Our starting design was a minibinder of 64 residues, two helices laid against a VapC family toxin from a type II toxin-antitoxin system of the Terrabacteria group.

Here is the target: MSKWVLDASALLVLLNREPGSDKVEEALAKGASVTAVNLSEVVAKLNDAGMPEQAIRQALGALPMTVVDFDEDLAYRAGLLRQATRGAGLSLGDRACLALAQRTGVAALTADRGWTTLKVNVSVRAVR

And here is the starting binder: MREELRRRARELFRFILDFIFDGWKKIEKLAPIDPKKAAEYEEEHSARVEELIRRLKEILRELS

This is the structural model for those sequences.
């Protein structure tokens, strides 16, 4: 059972060993989910940095997290969040993360402190 | 104890991530110099990574 939803920035904090990685490790140990959209964002960043596909699959496959498909229900939720998060500049991936947290009733974990001030019905924690 | 298993899982998880990244650094450095040796190392490294991941999954199953 997942206790957290991670966005791409939180995963990158862990993978790049940035400040806050210990909080991401703790979230993973307690149970974490990530949308396939956010996973795709992480894959792209690692590949841009020069990691080949096999290394990327190894690194992400080692993380004890559940990858959740971006289904029609999440698409509606993420789309409807755009108006409420207007002005914060959230990407589709950001809204997908929030949508999953909303659907499951668990907190979102992010490296973007700006999320903590969003007027959305989702509990948000910052890694740093 | 479940607390000890959680500690071992966390330690193993960190080791796996470091091992993957360190191995990739070696492959990147060696590949332009000696592609055959780089390929041999990558094969050995990948097999070891898969073994470590299996061990981590076993610990996590004991926690569930």
């Amino acid at each position: 059972m997942s206790k957290w939803v991670l966005d791409a920035s939180a995963l990158l904090v862990l993978l790049n060993r940035e400040p806050g990685s210990d909080k991401v490790e703790e979230a993973l140990a307690k149970g974490a989910s990530v949308t396939a959209v956010n996973l795709s964002e992480v894959v792209a960043k690692l590949n841009d940095a020069g990691m080949p596909e096999q290394a990327i699959r190894q690194a992400l496959g080692a993380l004890p997290m559940t990858v959740v498909d971006f289904d029609e229900d999440l698409a509606y939720r993420a789309g409807l969040l755009r108006q409420a998060t207007r002005g914060a500049g959230l990407s589709l991936g950001d809204r997908a993360c929030l949508a999953l947290a909303q659907r499951t009733g668990v907190a979102a974990l992010t490296a973007d402190r700006g999320w903590t001030t969003l007027k959305v019905n989702v509990s948000v924690r910052a890694v740093r | 104890m479940r607390e000890e298993l959680r500690r071992r899982a966390r330690e193993l998880f960190r080791f796996i991530l470091d091992f993957i990244f360190d191995g990739w650094k070696k492959i990147e450095k060696l590949a332009p110099i000696d592609p055959k040796k780089a390929a041999e190392y990558e094969e050995e490294h990948s097999a070891r990574v898969e073994e470590l991941i299996r061990r981590l999954k076993e610990i996590l199953r004991e926690l569930s």

The binder's first helix made most of the contact. Its Phe13, Leu17, Ile20, Phe21 and Trp24 covered a largely nonpolar target surface, while its Arg14 and Asp18 formed salt bridges with target Glu25 and Arg17, respectively. The second helix ran along the target from Gln54 to Pro64.

Every structure and every effect here came from computed predictions, and nothing was measured. Each variant was compared with the best design up to that point, which I'll call the working design.

## Glu11Ala

We begin with Glu11Ala, on the binder's first helix, where the glutamate had no lasting contact with the target. Relative to the working design, this made an equivalent binder in the prediction. Alanine did not engage the target either, so the edit probably removed nothing the interface used. It was not kept.

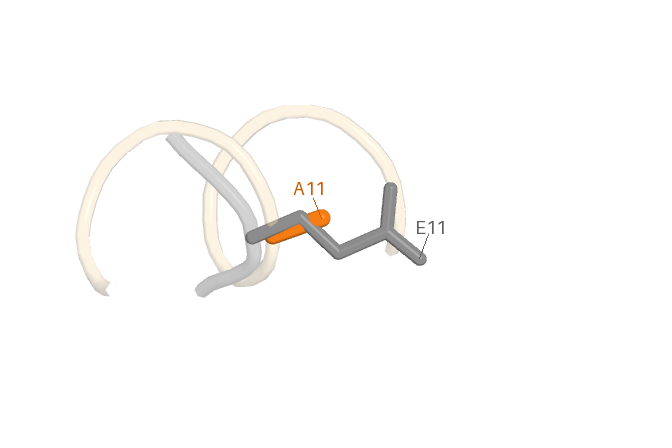
Glu11Ala is shown with the old side chain gray and the new one orange, and no target residue, otherwise blue, lies near enough to be drawn. Throughout, dashed lines are the polar contacts of just the one model drawn; only those that persist from model to model count as bonds in the text.

## Arg10Gly + Leu56Gln

This variant edited both helices: binder Arg10 had grazed target Glu25, and binder Leu56 had grazed target Ala62. With both edits, the modelled binder held the target just as firmly. Gly10 stayed marginal and Gln56 lost touch. Binder Leu17 gained target Leu15 and Ala59, while binder Phe13 lost target Leu14 and Leu63. Those shifts may have balanced out, and neither edit was kept.

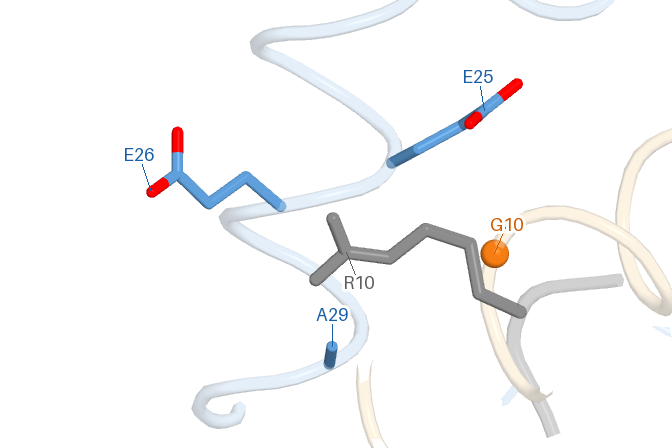
Arg10Gly is shown beside target Glu25, Glu26 and Ala29.

## Arg6Lys

Binder Arg6, early in the first helix, had no regular partner on the target. When Arg6Lys was applied, predicted binding stayed flat. Lysine found no partner either, and exchanging one idle positive side chain for another presumably changed little. Arginine stayed.

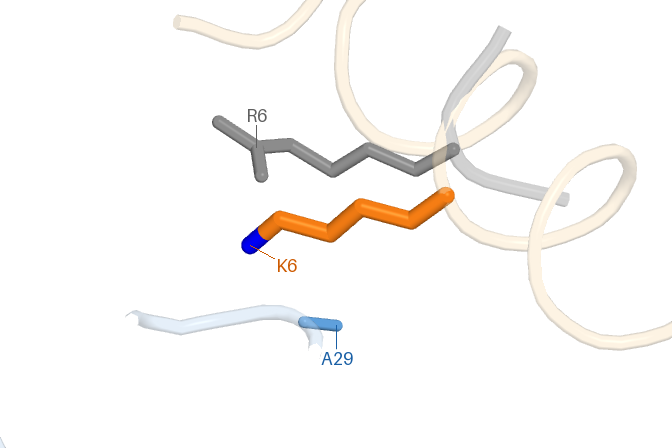
Arg6Lys appears with target Ala29.

## Phe21Met + Trp24Thr

Here two of the binder's aromatic rings were replaced. Phe21 had rested on target Leu15 and Met51, and Trp24 on the target loop of Gly50, Met51 and Pro52. Given these edits, the model expected diminished binding, and it could no longer place the binder reliably. Losing broad nonpolar surfaces is a plausible cause, though we can't divide the loss between the edits. Both were dropped.

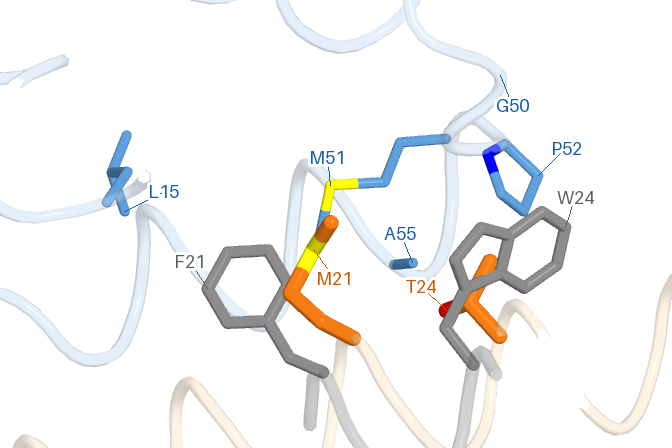
Phe21Met + Trp24Thr is shown with target Leu15, Gly50, Met51, Pro52 and Ala55.

## Trp24Phe

Now take binder Trp24 alone, lying on that same loop, and make it phenylalanine. Computed binding under Trp24Phe was preserved. The smaller ring still covered target Gly50, Met51 and Pro52, which suggests that an aromatic face was enough, even without tryptophan's second ring. With no gain, the working design kept tryptophan.

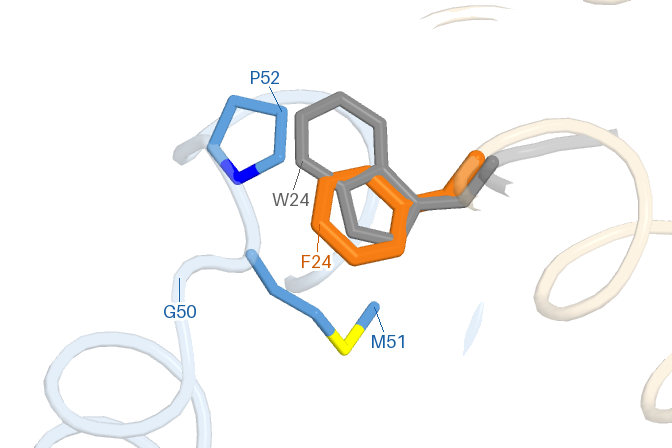
Trp24Phe sits beside target Gly50, Met51 and Pro52.

## Trp24Ser

Trp24Ser put a small polar side chain where the binder's ring had met target Gly50, Met51 and Pro52. Relative to the working design, it made a poorer predicted binder. The binding arrangement became uncertain, so I can't give you new contacts, but serine was probably too small and polar to cover the loop. It was discarded.

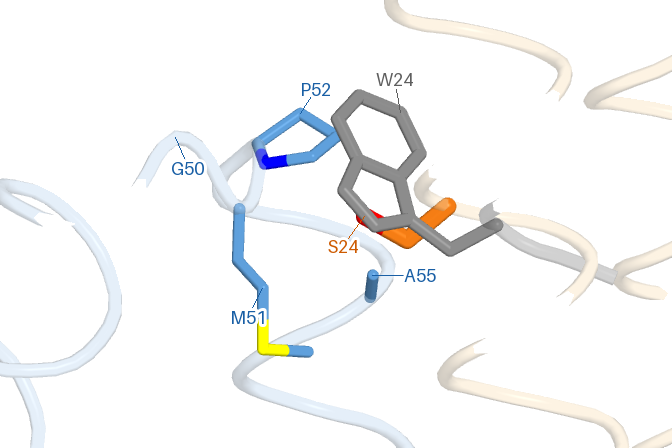
Trp24Ser is drawn with target Gly50, Met51, Pro52 and Ala55.

## Ser46Asn

On the second helix, binder Ser46 had hydrogen-bonded to target Gln54 and Gln58. With Ser46Asn, the binder was predicted to hold the target just as firmly. Asparagine kept only the Gln58 bond, while binder Trp24 traded target Gly50 and Met51 for contact with Gln54 and a hydrogen bond to Gln58. The exchange was apparently even, and serine stayed.

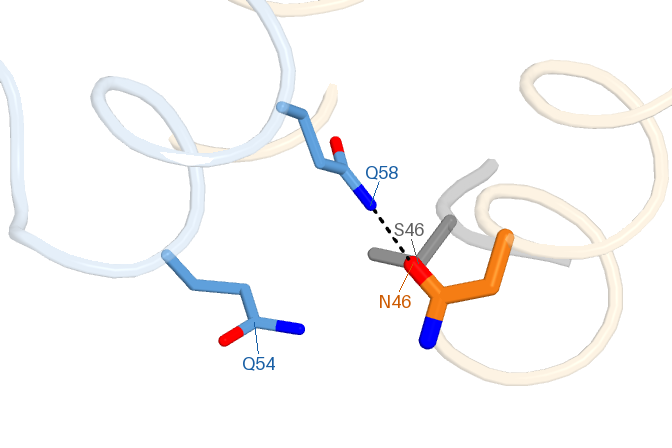
Ser46Asn appears with target Gln54 and Gln58.

## Arg6Phe

Back at binder position 6, a phenylalanine replaced the unengaged arginine. When this edit was applied, computed binding stayed level. The ring did settle against target Ala29 and Lys30, so notice that a new contact need not bring a gain. Perhaps this edge was too exposed to reward it. The edit was not retained.

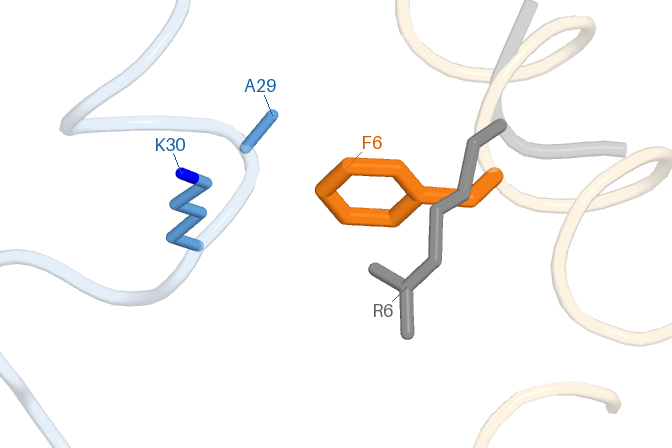
Arg6Phe is shown next to target Ala29 and Lys30.

## Arg54Glu

Arg54Glu reversed a charge on the binder's second helix, at a residue with no persistent target contact. Given this edit, the model expected unaltered binding. Glutamate also stayed clear of the target, probably too far away for its charge to matter. The working design did not change.

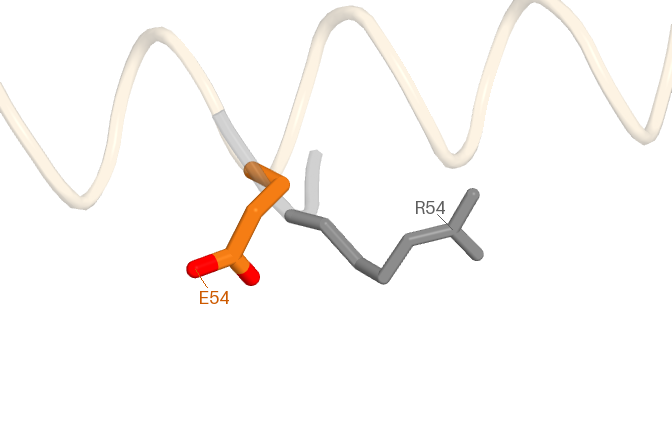
Arg54Glu is shown with no target residue close enough to draw.

## Ile20Lys

Binder Ile20 had lain against target Gln58 and Ala59, and this variant made it lysine. Predicted binding under Ile20Lys was impaired. No dependable placement of the binder emerged. A likely reason is that a long, charged side chain fitted badly in a close, mostly nonpolar contact, where it would have to give up water. Lysine was dropped.

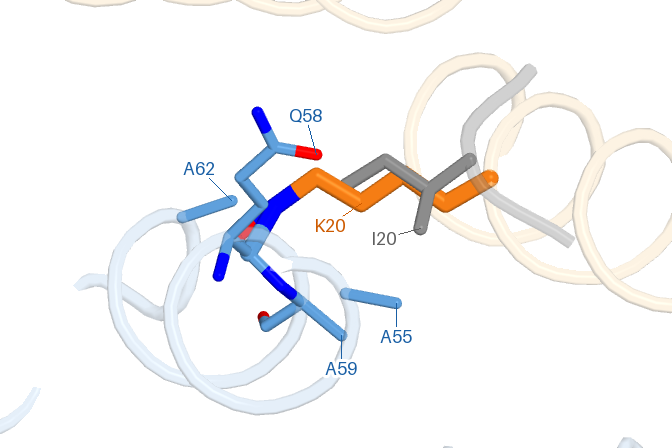
Ile20Lys appears among target Ala55, Gln58, Ala59 and Ala62.

## Glu42Leu

Binder Glu42, on the second helix, had only brushed target Gln54. Relative to the working design, Glu42Leu made a poorer binder in the model, and its position on the target became uncertain. So faint a contact doesn't explain that, although a polar residue may suit the neighbourhood of Gln54 better. Glutamate stayed.

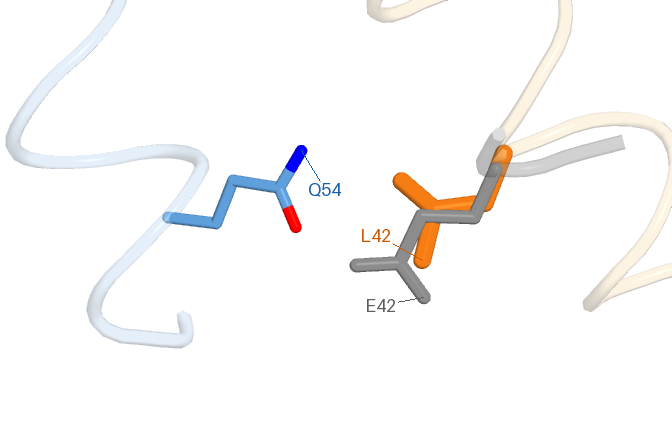
Glu42Leu is drawn beside target Gln54.

## Arg6Glu + Ile20Val

This variant reversed the charge of the binder's unengaged Arg6 and trimmed a carbon from Ile20, which had touched target Gln58 and Ala59. With the pair, the modelled binder held the target more firmly, and this became the working design.

Glu6 skimmed target Ala29 and Lys30, while Val20 kept the old contacts and added target Ala55. Binder Arg10, Ile16 and Leu17 gained target Glu25, Ala62 and Leu15, respectively, as binder Phe13 lost target Leu14 and Leu63. The helix may have settled more comfortably, but neither edit was tested alone.

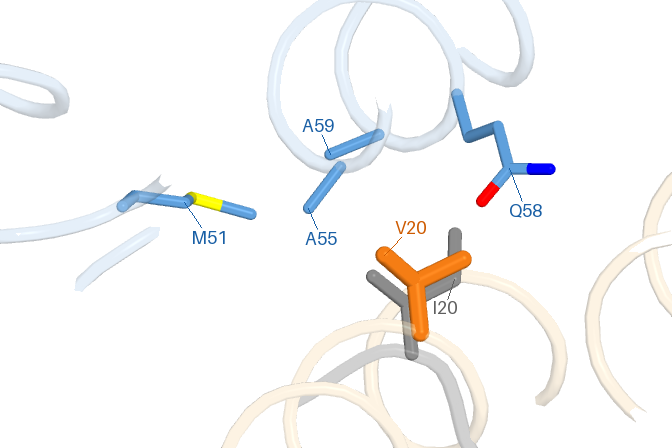
Ile20Val is shown with target Met51, Ala55, Gln58 and Ala59.

## Val49Ile + Leu60Phe

Two side chains on the binder's second helix grew here: Val49, which had leaned on target Gln58, and Leu60, on target Pro64. When both edits were applied, predicted binding fell sharply. The model could not settle on a bound arrangement. Extra bulk at either site, or both, may have crowded the helix off the target, and the pair was discarded.

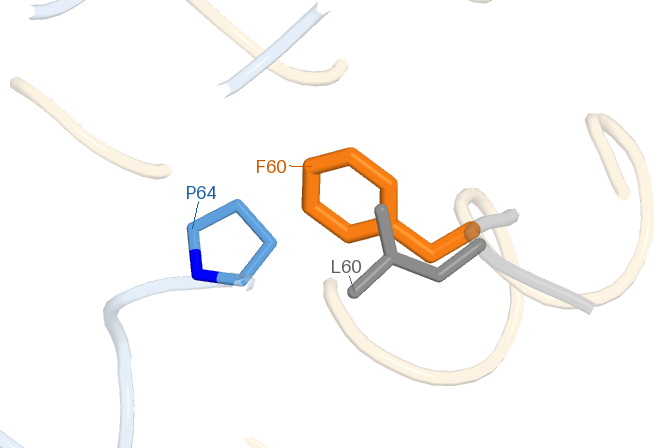
Leu60Phe appears beside target Pro64.

## Trp24Met

By now binder Trp24 touched target Ala55 as well as Gly50, Met51 and Pro52. Given Trp24Met, the model expected diminished binding. Methionine lost Gly50 while keeping the others, and binder Val20 lost target Gln58 and Ala59. A flexible nonpolar chain apparently could not stand in for a flat ring, so tryptophan stayed.

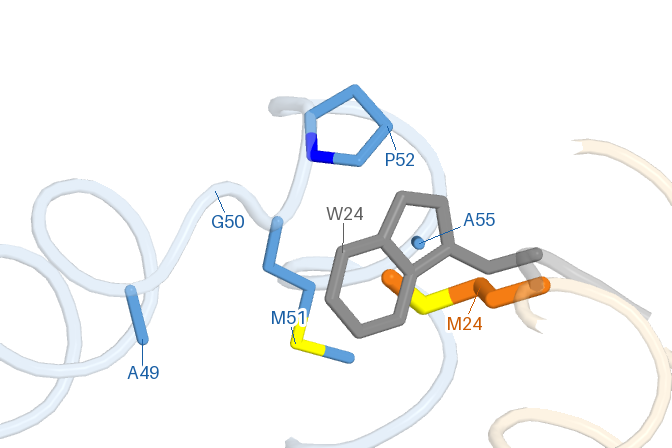
Trp24Met is drawn with target Ala49, Gly50, Met51, Pro52 and Ala55.

## Phe13Met

Binder Phe13 had rested against target Glu25, Leu28 and Pro64, and here it became methionine. Computed binding under Phe13Met was improved, and the edit was carried forward. Methionine kept Leu28 and Pro64 and reached target Leu63 in place of Glu25, while binder Arg10 gained target Glu26 and Ala29. Among these leucines, a flexible chain probably fitted better than a rigid ring.

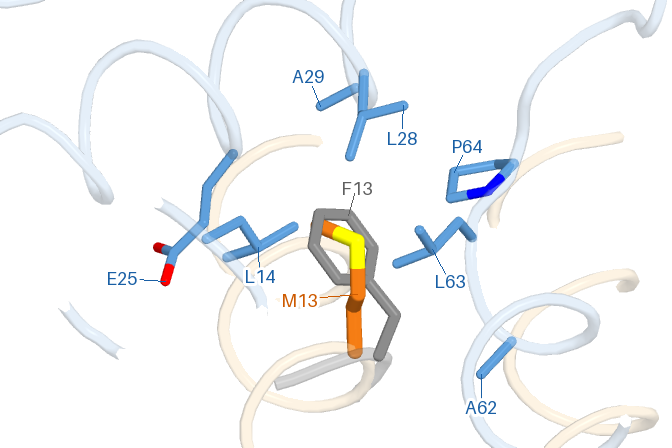
Phe13Met is shown among target Leu14, Glu25, Leu28, Ala29, Ala62, Leu63 and Pro64.

## Asp18Asn + Val20Ala

Binder Asp18 had formed a salt bridge with target Arg17, and binder Val20 had touched target Ala55, Gln58 and Ala59. Relative to the working design, editing both made a far poorer predicted binder. Asn18 still hydrogen-bonded to Arg17, but without the charge pairing. Ala20 made no lasting contact, and binder Val49 lost target Gln58. Either the missing charge or the missing bulk could have mattered, and neither edit was kept.

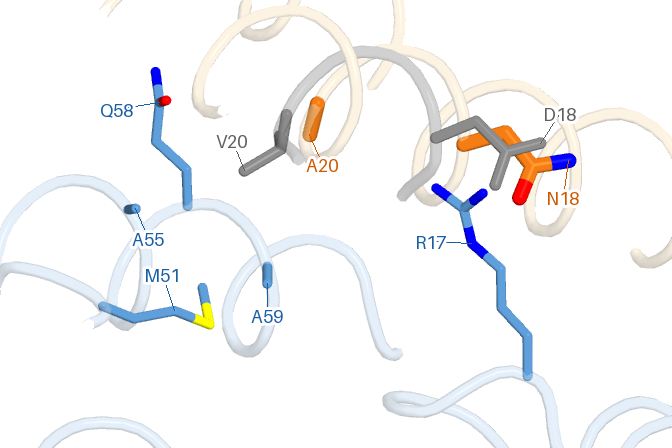
Asp18Asn + Val20Ala appears with target Arg17, Met51, Ala55, Gln58 and Ala59.

## Glu6Val

In the working design, binder Glu6 now formed a salt bridge with target Lys30. With Glu6Val, the binder was expected to hold the target just as firmly. Valine only grazed target Ala29, and among other small shifts binder Arg10 gained a salt bridge with target Glu25. The Lys30 bridge therefore seemed dispensable or replaceable, though glutamate stayed.

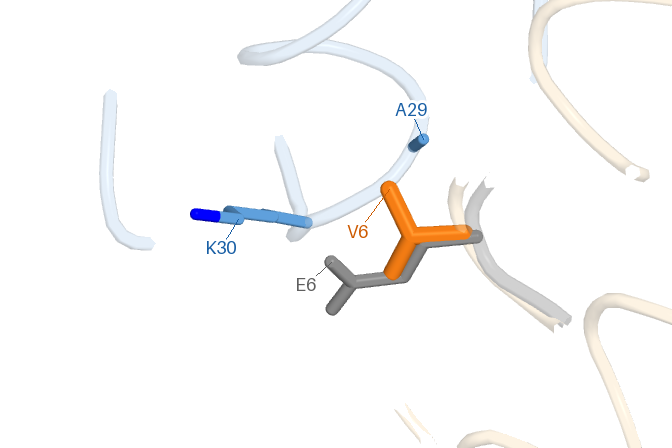
Glu6Val is shown beside target Ala29 and Lys30.

## Met13Leu + Trp24Leu

Leucine replaced both binder Met13, which had touched target Leu28, Leu63 and Pro64, and binder Trp24, which had covered target Gly50, Met51, Pro52 and Ala55. When the pair was applied, computed binding dropped steeply. Leu13 exchanged target Leu28 for Ala62, Leu24 lost Gly50, and new second-helix contacts with target Gln58 did not compensate. Losing the ring fits what we saw earlier at position 24, but Leu13 may also have contributed. Both edits were dropped.

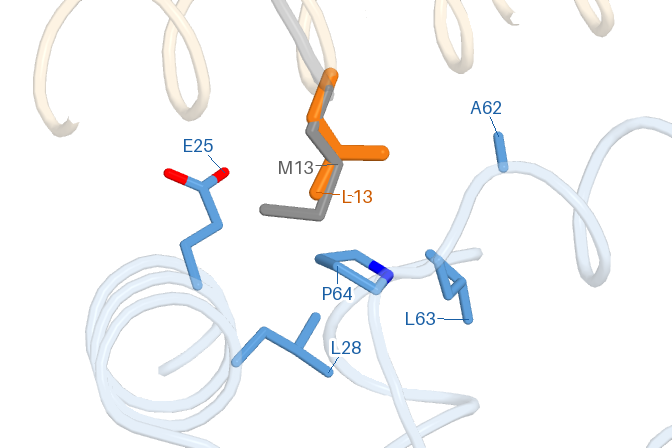
Met13Leu is drawn with target Glu25, Leu28, Ala62, Leu63 and Pro64.

## Ala9Ile

Binder Ala9, on the first helix, had made no consistent contact with the target. Given Ala9Ile, the model expected improved binding, and the edit joined the working design. Isoleucine reached target Ala29, as did binder Glu6. Binder Glu42 and Glu50 gained hydrogen bonds to target Gln54 and Gln58, respectively, although binder Trp24 lost target Ala55. The larger side chain probably extended the nonpolar interface.

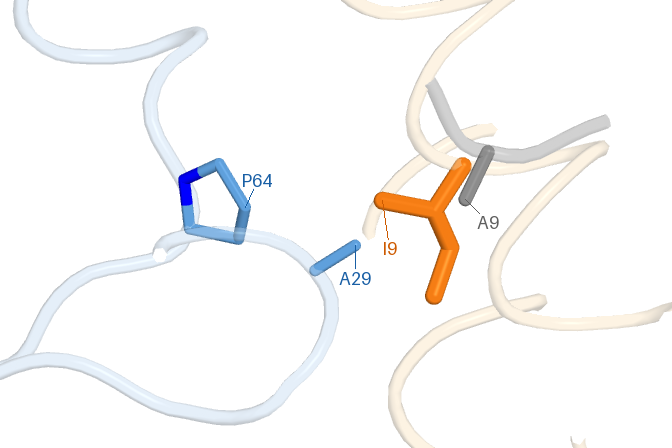
Ala9Ile appears with target Ala29 and Pro64.

## What this target wants

The best design overall carried Arg6Glu + Ala9Ile + Phe13Met + Ile20Val, and its predicted binding was far better than that of the start, with a confidently modelled interface.

Here is its sequence: MREELERRIRELMRFILDFVFDGWKKIEKLAPIDPKKAAEYEEEHSARVEELIRRLKEILRELS

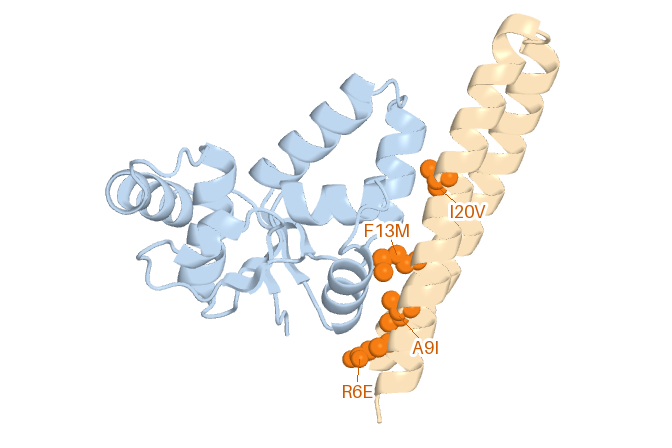
The whole final complex shows the target in pale blue and the binder in pale orange, with side chains that differ from the start as orange spheres.

So what should you take away? The predictions favored a nonpolar stripe along the binder's first helix, with each side chain sized to its site. That meant isoleucine at 9 against target Ala29, methionine at 13 among target Leu28, Leu63 and Pro64, and an aromatic ring at 24 over the target loop from Gly50 to Pro52. Binder Leu17, Val20 and Phe21 filled the middle, though valine's support came from a paired edit and Leu17 was never varied.

Around that stripe, the favored design kept salt bridges from binder Arg14 and Asp18 to target Glu25 and Arg17. Its second helix offered polar side chains at 42, 46 and 50 to target Gln54 and Gln58, and aliphatic ones at 49, 53, 56 and 60 to target Gln58, Ala62 and Pro64. Binder positions 6, 11 and 54 tolerated the edits tried.

The predictions disfavored a nonaromatic residue at binder position 24, lysine at 20 and leucine at 42. They strongly disfavored enlarging 49 and 60 together, and likewise removing the charge at 18 while shrinking 20 to alanine.